The target is a DUF551 domain-containing protein from Pseudomonadota: MPSNSQLASEWRQEQGFNGRGGVVIVFQGEVQGWVNELRDPEHWLSGCVAIDEAGQQWQTIAGSENAGAFMWLPLGDPDKSEKKS

The starting binder is an antibody Fv: VH: QVQLVQSGAEVKKPGSSVKVSCKASGYTFTDGFIHWVRQAPGQGLEWMGIIYPKNNYTYYNQRFKGRVTITADESTSTAYMELSSLRSEDTAVYYCARFDIETVIVDYWGQGTLVTVSS VL: DIVMTQTPLSLSVTPGQPASISCRSSQSLKDINGISRLHWYLQKPGQSPQLLIYKASNRFSGVPDRFSGSGSGTDFTLKISRVEAEDVGVYYCMQLPSHTATFGQGTKLEIK

This is the structural model for those sequences.
Amino acid sequence: MPSNSQLASEWRQEQGFNGRGGVVIVFQGEVQGWVNELRDPEHWLSGCVAIDEAGQQWQTIAGSENAGAFMWLPLGDPDKSEKKS
Amino acid sequence: QVQLVQSGAEVKKPGSSVKVSCKASGYTFTDGFIHWVRQAPGQGLEWMGIIYPKNNYTYYNQRFKGRVTITADESTSTAYMELSSLRSEDTAVYYCARFDIETVIVDYWGQGTLVTVSS
Amino acid sequence: DIVMTQTPLSLSVTPGQPASISCRSSQSLKDINGISRLHWYLQKPGQSPQLLIYKASNRFSGVPDRFSGSGSGTDFTLKISRVEAEDVGVYYCMQLPSHTATFGQGTKLEIK
């Protein structure tokens, strides 16, 4: 199963979007498209993943089926995340 | 039944730090955010920051200039808020509150923890 | 930052009479779906805040039907149709954007 980063990278190469910035949007293993900047989480269902060219990812979370998602949650930068024990 | 239980009141000297705990029960701890809010005596509510325990995403109110650190321990379903370089102005009741990701509302609050900063 | 302004700051009401509290935001609180992200809380004396109304007009579970919310965009109202002794406390409006929560100053409700 390819990762979301792999899907986004392959899509950019196939579609000629290398170096264009923005984010590739993936939902349930399928690329949905590209947008020039991350915005309007309520436009998307929860579970969409946005991937930029640096590999940073966000996921739409929260919200209802009819209202769309509440936010683009940043997915992990280990240097900024801290699990305590 | 959702419940947030906070650690007890503390008396601190200026320049020191305080760490307040918030133990969650009655829901899956990783299915919500924990917000921290404080209330100085006779004042309104002031938002401090959030944590998403599922991946430890945090976001802080910049007014605290990096003095706030929010952490979570999934194994004990407990969130922590640490405030450093305490000043007398930090005397307040500190609350944790749950943001439920399904309803997208802050619905349940802890009982509050009084922190008194005095010499 | 979005500023939330409540009026009045204090309110004294005879039991059984209605009460009305206003909250005004400095910017629209609507998302792109038209949902106003404005919530009302009651903090009873000596207690933590408790949710009354979410998304401008929806009563939270267990909240009596004498409480109602209305408004959209920038102007919101909380109404209590018949004030009871248990309703005393401070009422706060709150908005919750993706990175910061902001509260109104509070409205203290007392029984006359």

The site combines a hydrophobic strand surface (Ile61, Phe70, Met71, Leu73, Pro74) with loops spanning Pro41 to Trp44 and Ala62 to Ala69. Binder residues are marked heavy or light, and unmarked residues belong to the target. Numbering is sequential along each chain. All structures and outcomes here come from computation, and none was measured in the laboratory.

Problem 1. Heavy Y52G, K54R and V104L are combined with light I32V. Heavy Tyr52 lies against Ile61 and Leu73, heavy Lys54 has no stable partner, heavy Val104 meets Ala62 and Phe70, and light Ile32 touches Glu42 and His43. How does this compare with the start?

Solution. It ranks lower, so the start remains the running best. No reliable binding mode emerges. Removing the tyrosine ring is a plausible cause, but the four mutations cannot be separated.

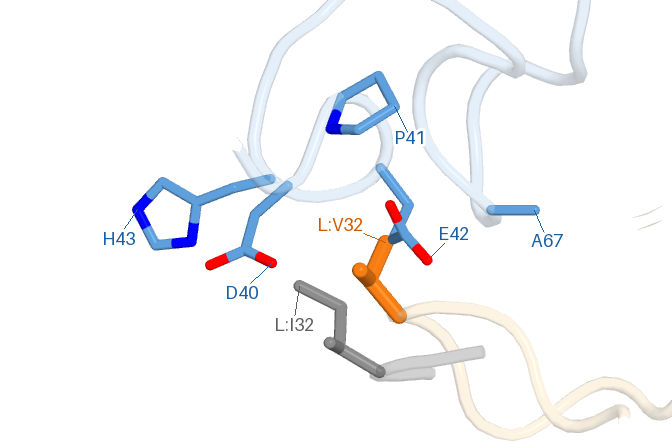
Light I32V, overlaid on the earlier pose near Glu42 and His43, with the old side chain gray, the new one orange and target residues blue. Only one of the repeated predictions is pictured each time, with dashes for its possible hydrogen bonds; the discussion ignores those that don't recur across predictions.

Problem 2. This trial makes heavy Y57F, T58A and E102L plus light P97K. Heavy Tyr57 rests on Leu73 and Pro74, heavy Thr58 has no lasting contact, heavy Glu102 grazes Gly63, and light Pro97 grazes Phe70. What happens?

Solution. Predicted affinity rises, and all four mutations are carried forward. Light Lys97 forms a salt bridge with Glu42, and heavy Phe57 adds Met71 and Ser81 to that position's contacts. Heavy Tyr59 reaches Glu82, while heavy Ala58 and Leu102 only brush the target. The charge pair may help, though no mutation is isolated.

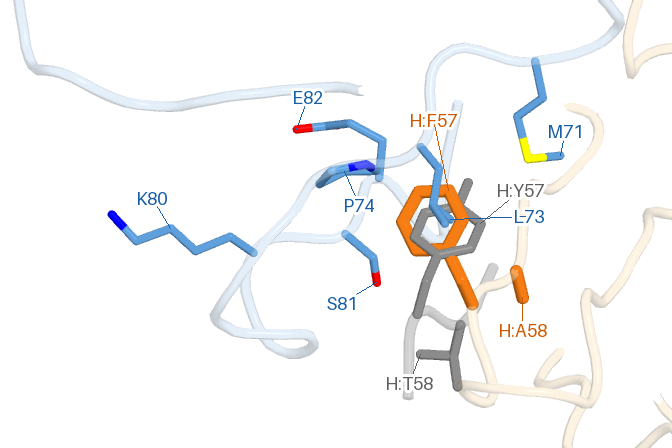
Heavy Y57F and T58A with Met71, Leu73, Pro74, Ser81 and Glu82.

Problem 3. Light Asp31 sits against Glu42, another acid. What does light D31G do?

Solution. It brings a predicted loss and an uncertain pose. Removing a like charge might seem helpful, but glycine also gives up packing and may loosen CDR-L1.

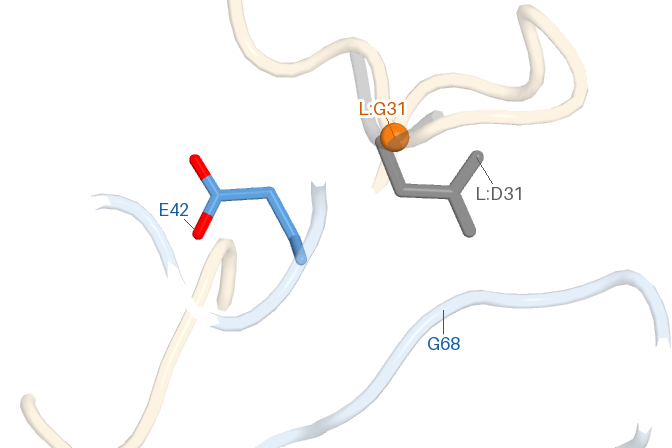
Light D31G with Glu42 and Gly68.

Problem 4. Heavy Y52V, N56E and F57N accompany light K97N. Heavy Tyr52 and Phe57 cover the strand surface around Leu73, heavy Asn56 skims Lys83, and light Lys97 pairs with Glu42. How does the variant fare?

Solution. It ranks far lower and cannot be placed reliably. Losing two aromatic rings and a salt bridge probably strips away too much, though each mutation's share is unknown.

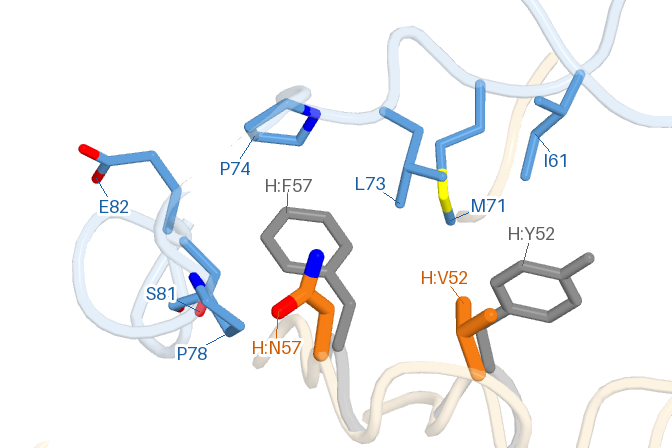
Heavy F57N and Y52V, overlaid on the earlier pose near Ile61, Met71, Leu73 and Pro74.

Problem 5. Heavy Ala58 makes only glancing contact with Glu82 and Lys83. What follows from heavy A58P?

Solution. Predicted affinity falls sharply, leaving no dependable pose. Such faint contacts do not explain this. Proline restricts the backbone and lacks an amide hydrogen, so it may distort the segment carrying heavy Phe57.

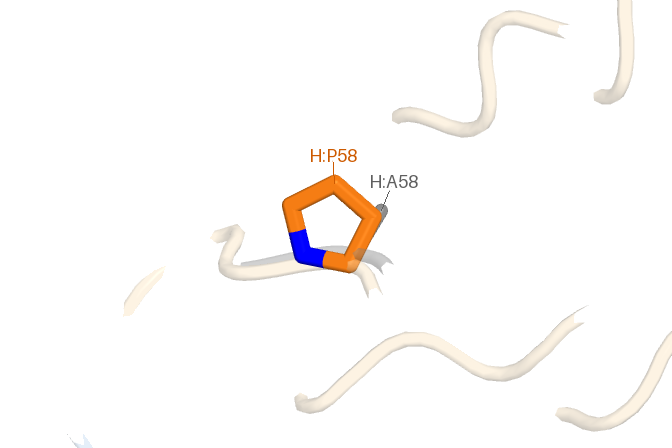
Heavy A58P, with no target residue near enough to draw.

Problem 6. Heavy F33P, F57D, F99M and I101L come together. Heavy Phe33 contacts Ile61 and Met71, heavy Phe57 covers the Leu73 patch, and heavy Phe99 meets Phe70. Heavy Ile101 touches Ala62 and shares a backbone hydrogen bond with Gly63. What is the result?

Solution. The variant is far inferior by the score, and its placement is unresolved. A proline in CDR-H1 and a charge facing hydrophobic residues are both suspects, but this trial cannot judge any mutation alone.

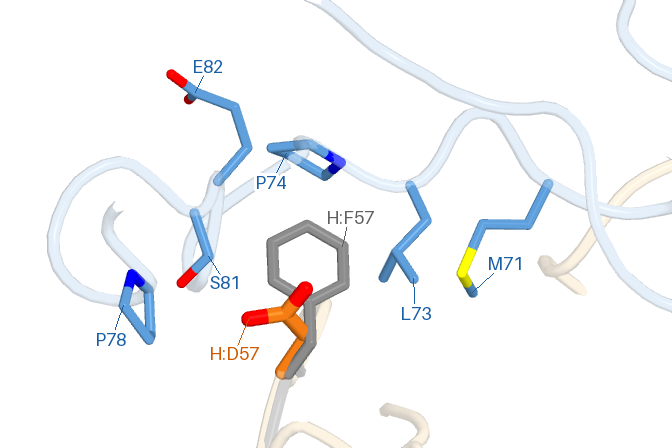
Heavy F57D, overlaid on the earlier pose near Met71, Leu73 and Pro74.

Problem 7. Heavy Tyr52 spans Ile61 and Leu73. How does heavy Y52H compare with the running best?

Solution. It underperforms greatly in silico, with no trustworthy pose. Histidine is aromatic too, but is probably too small and polar for these aliphatic partners.

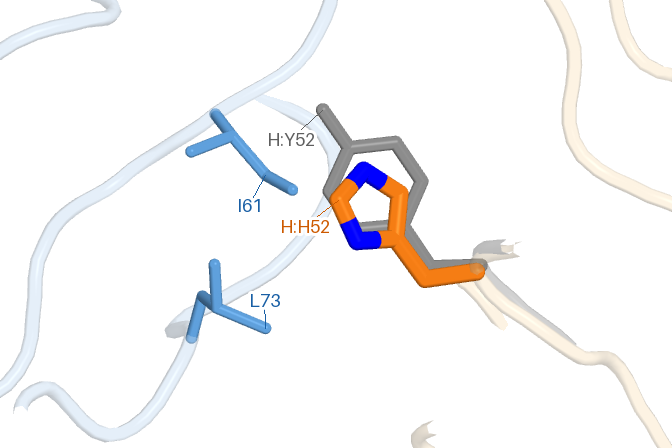
Heavy Y52H, overlaid on the earlier pose near Ile61 and Leu73.

Problem 8. Heavy F33Y adds a hydroxyl to the ring that meets Ile61 and Met71. What is its effect?

Solution. The predicted loss is large, and the complex is no longer modelled with confidence. The ring may occupy a snug, nonpolar space with neither room nor a partner for a hydroxyl.

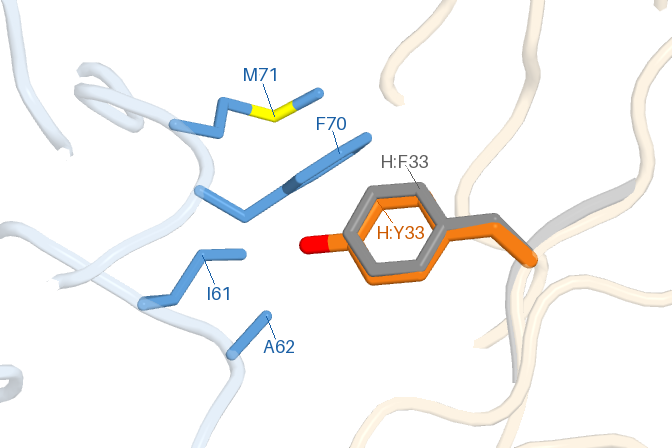
Heavy F33Y, overlaid on the earlier pose near Ile61, Ala62, Phe70 and Met71.

Problem 9. Light His99 touches Phe70 and Met71 and has a backbone hydrogen bond with Phe70. Where does light H99E rank?

Solution. It ranks about level and is not kept. The glutamate retains Met71 and bonds to the backbone of Trp72. Elsewhere, the heavy chain gains contacts with Leu73 and Ser64 but loses others with Ser81 and Glu82, so the changes may cancel.

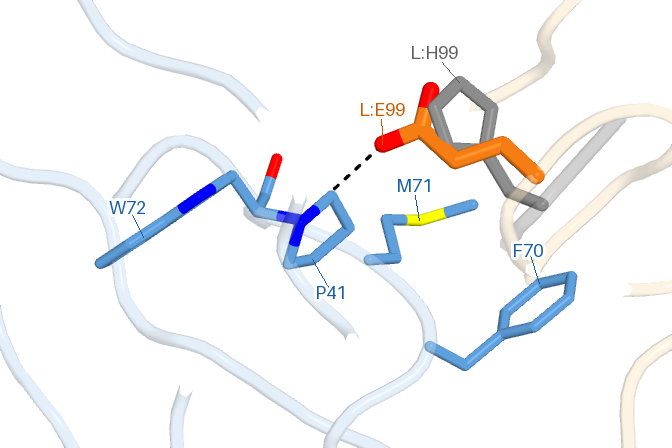
Light H99E with Pro41, Phe70, Met71 and Trp72.

Problem 10. Heavy Phe99 leans on Phe70. What happens when heavy F99M is made alone?

Solution. The predicted gain is large, making this the running best. Heavy Met99 still meets Phe70. Heavy Asn55 now reaches Leu73, heavy Leu102 forms a backbone hydrogen bond with Ser64, and light Ser98 bonds to Glu42, while heavy Tyr59 leaves Glu82. Flexible methionine may let the surrounding loops settle more closely. In trial 6, the accompanying mutations apparently masked this benefit.

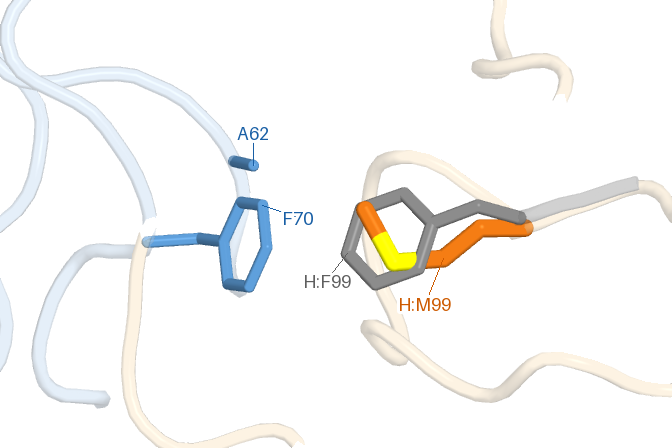
Heavy F99M with Ala62 and Phe70.

Problem 11. Light Ile32 rests against His43, and its backbone bonds to that of Glu42. How does light I32T fare?

Solution. It ranks far lower, without a convincing pose. Threonine keeps the branched shape but is smaller and polar, which suggests that hydrophobic bulk holds this loop in place. The smaller valine in trial 1 fits that reading without proving it.

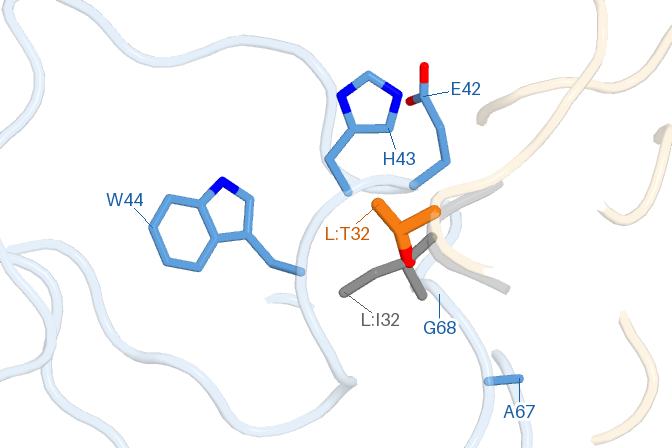
Light I32T, overlaid on the earlier pose near Glu42, His43 and Trp44.

Problem 12. Heavy Ile101 contacts Ala62 and bonds to Gly63 through the backbone. What does heavy I101H change?

Solution. Predicted affinity falls. The Gly63 bond survives, but the Ala62 contact disappears, and light His99 loses contact with Pro41 and a bond to Trp72. Although heavy Tyr59 gains Met71, an aliphatic side chain seems to fit better against Ala62.

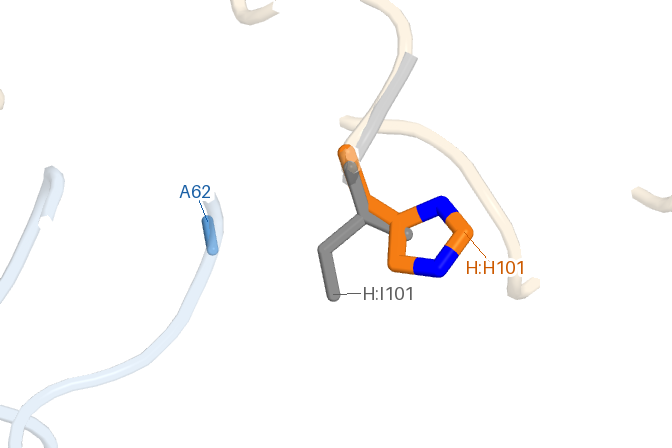
Heavy I101H with Ala62.

Problem 13. Heavy Phe57 covers Met71, Leu73 and Pro74. What comes of restoring tyrosine with heavy F57Y?

Solution. The ranking is essentially unchanged, and phenylalanine stays. Tyrosine covers the same residues, and light His99 adds packing against Trp72. The ring appears to be what matters, hinting that the gain in trial 2 came from its other mutations.

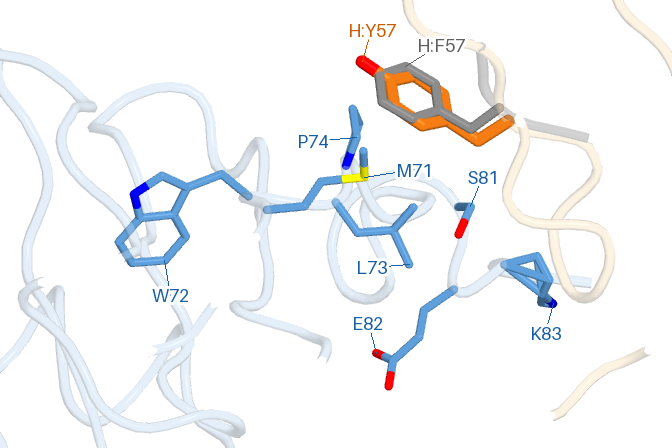
Heavy F57Y with Met71, Leu73 and Pro74.

Problem 14. Light Ser98 touches Pro41 and hydrogen-bonds to Glu42. How does light S98N compare?

Solution. It is comparable by the score and is not adopted. Asparagine preserves both interactions, so either small polar residue seems adequate. Heavy Tyr59 gains Met71, while light His99 gives up its Pro41 contact and Trp72 bond.

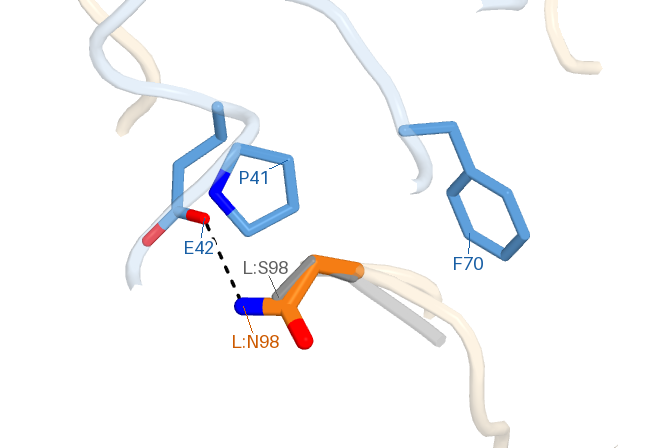
Light S98N with Pro41, Glu42 and Phe70.

Problem 15. Heavy Asn55 lies against Leu73. What does heavy N55V do?

Solution. It outperforms the running best in silico and replaces it. Valine keeps the Leu73 contact, and light His99 settles against Trp72. A nonpolar side chain probably suits leucine better than an amide does.

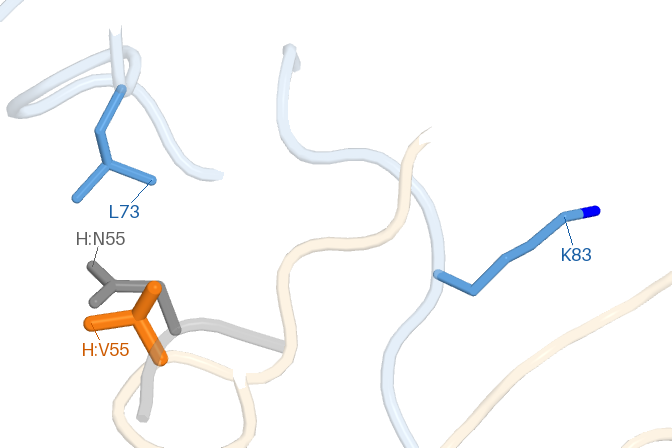
Heavy N55V with Leu73 and Lys83.

Problem 16. Light K30L, K97S, H99N and T100N are combined. Light Lys97 pairs with Glu42, and light His99 contacts Pro41, Met71 and Trp72 while bonding to the Phe70 backbone. Light Lys30 grazes Glu42 and His43, and light Thr100 grazes Phe70. What is the outcome?

Solution. The variant ranks lower. Light Ser97 and Asn99 retain only faint contacts, and light Leu30 and Asn100 remain marginal. The lost salt bridge and histidine contacts are likely causes, though neither is tested alone here.

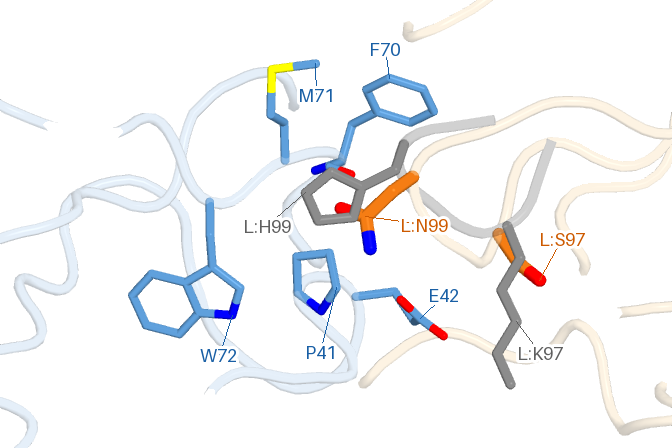
Light H99N and K97S with Pro41, Glu42, Phe70, Met71 and Trp72.

Problem 17. Heavy Tyr52 still contacts Ile61 and Leu73. Where does heavy Y52A rank?

Solution. It ranks far lower. Alanine makes no persistent contact and the binder shifts, separating heavy Val104 from Ala62 and light His99 from Pro41 and Trp72. Together with the glycine, valine and histidine variants, this suggests that the large ring helps position the whole Fv.

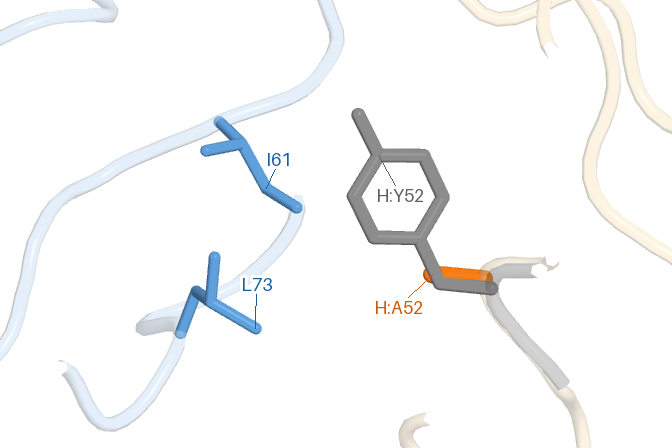
Heavy Y52A with Ile61 and Leu73.

The best design overall comes from trial 15 and ranks far higher than the start. It carries heavy N55V, Y57F, T58A, F99M and E102L with light P97K: VH: QVQLVQSGAEVKKPGSSVKVSCKASGYTFTDGFIHWVRQAPGQGLEWMGIIYPKVNFAYYNQRFKGRVTITADESTSTAYMELSSLRSEDTAVYYCARMDILTVIVDYWGQGTLVTVSS VL: DIVMTQTPLSLSVTPGQPASISCRSSQSLKDINGISRLHWYLQKPGQSPQLLIYKASNRFSGVPDRFSGSGSGTDFTLKISRVEAEDVGVYYCMQLKSHTATFGQGTKLEIK

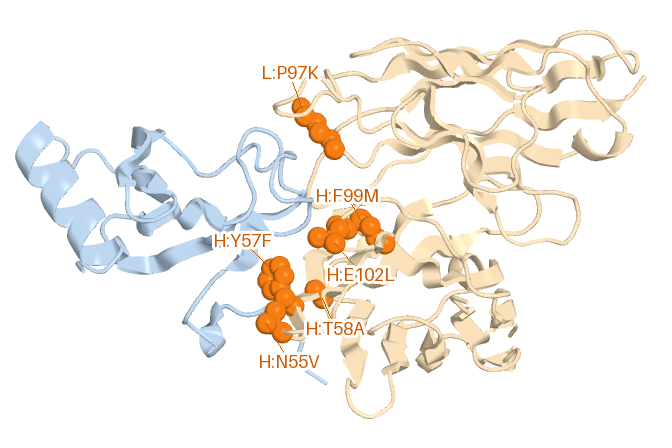
The final complex, with the target pale blue, the binder pale orange and side chains that differ from the start as orange spheres.

Against this target, the predictions favor close hydrophobic cover of the strands. Heavy Phe33 and Tyr52 flank Ile61, heavy Val55 meets Leu73, and either phenylalanine or tyrosine at heavy 57 spans Met71, Leu73 and Pro74. Beside Phe70, methionine is strongly preferred to phenylalanine at heavy 99, with heavy Val104 and light Leu96 also in contact.

At the target's loops, they favor isoleucine at heavy 101 and light 32, each combining packing with a backbone hydrogen bond. Glu42 is met by a positive charge at light 97, whose benefit is seen only in combinations, and by a small polar residue at light 98. Light 99 accepts histidine or glutamate.

The predictions argue against smaller residues at heavy 52, a hydroxyl on heavy Phe33, proline at heavy 58, histidine at heavy 101, glycine at light 31 and threonine at light 32.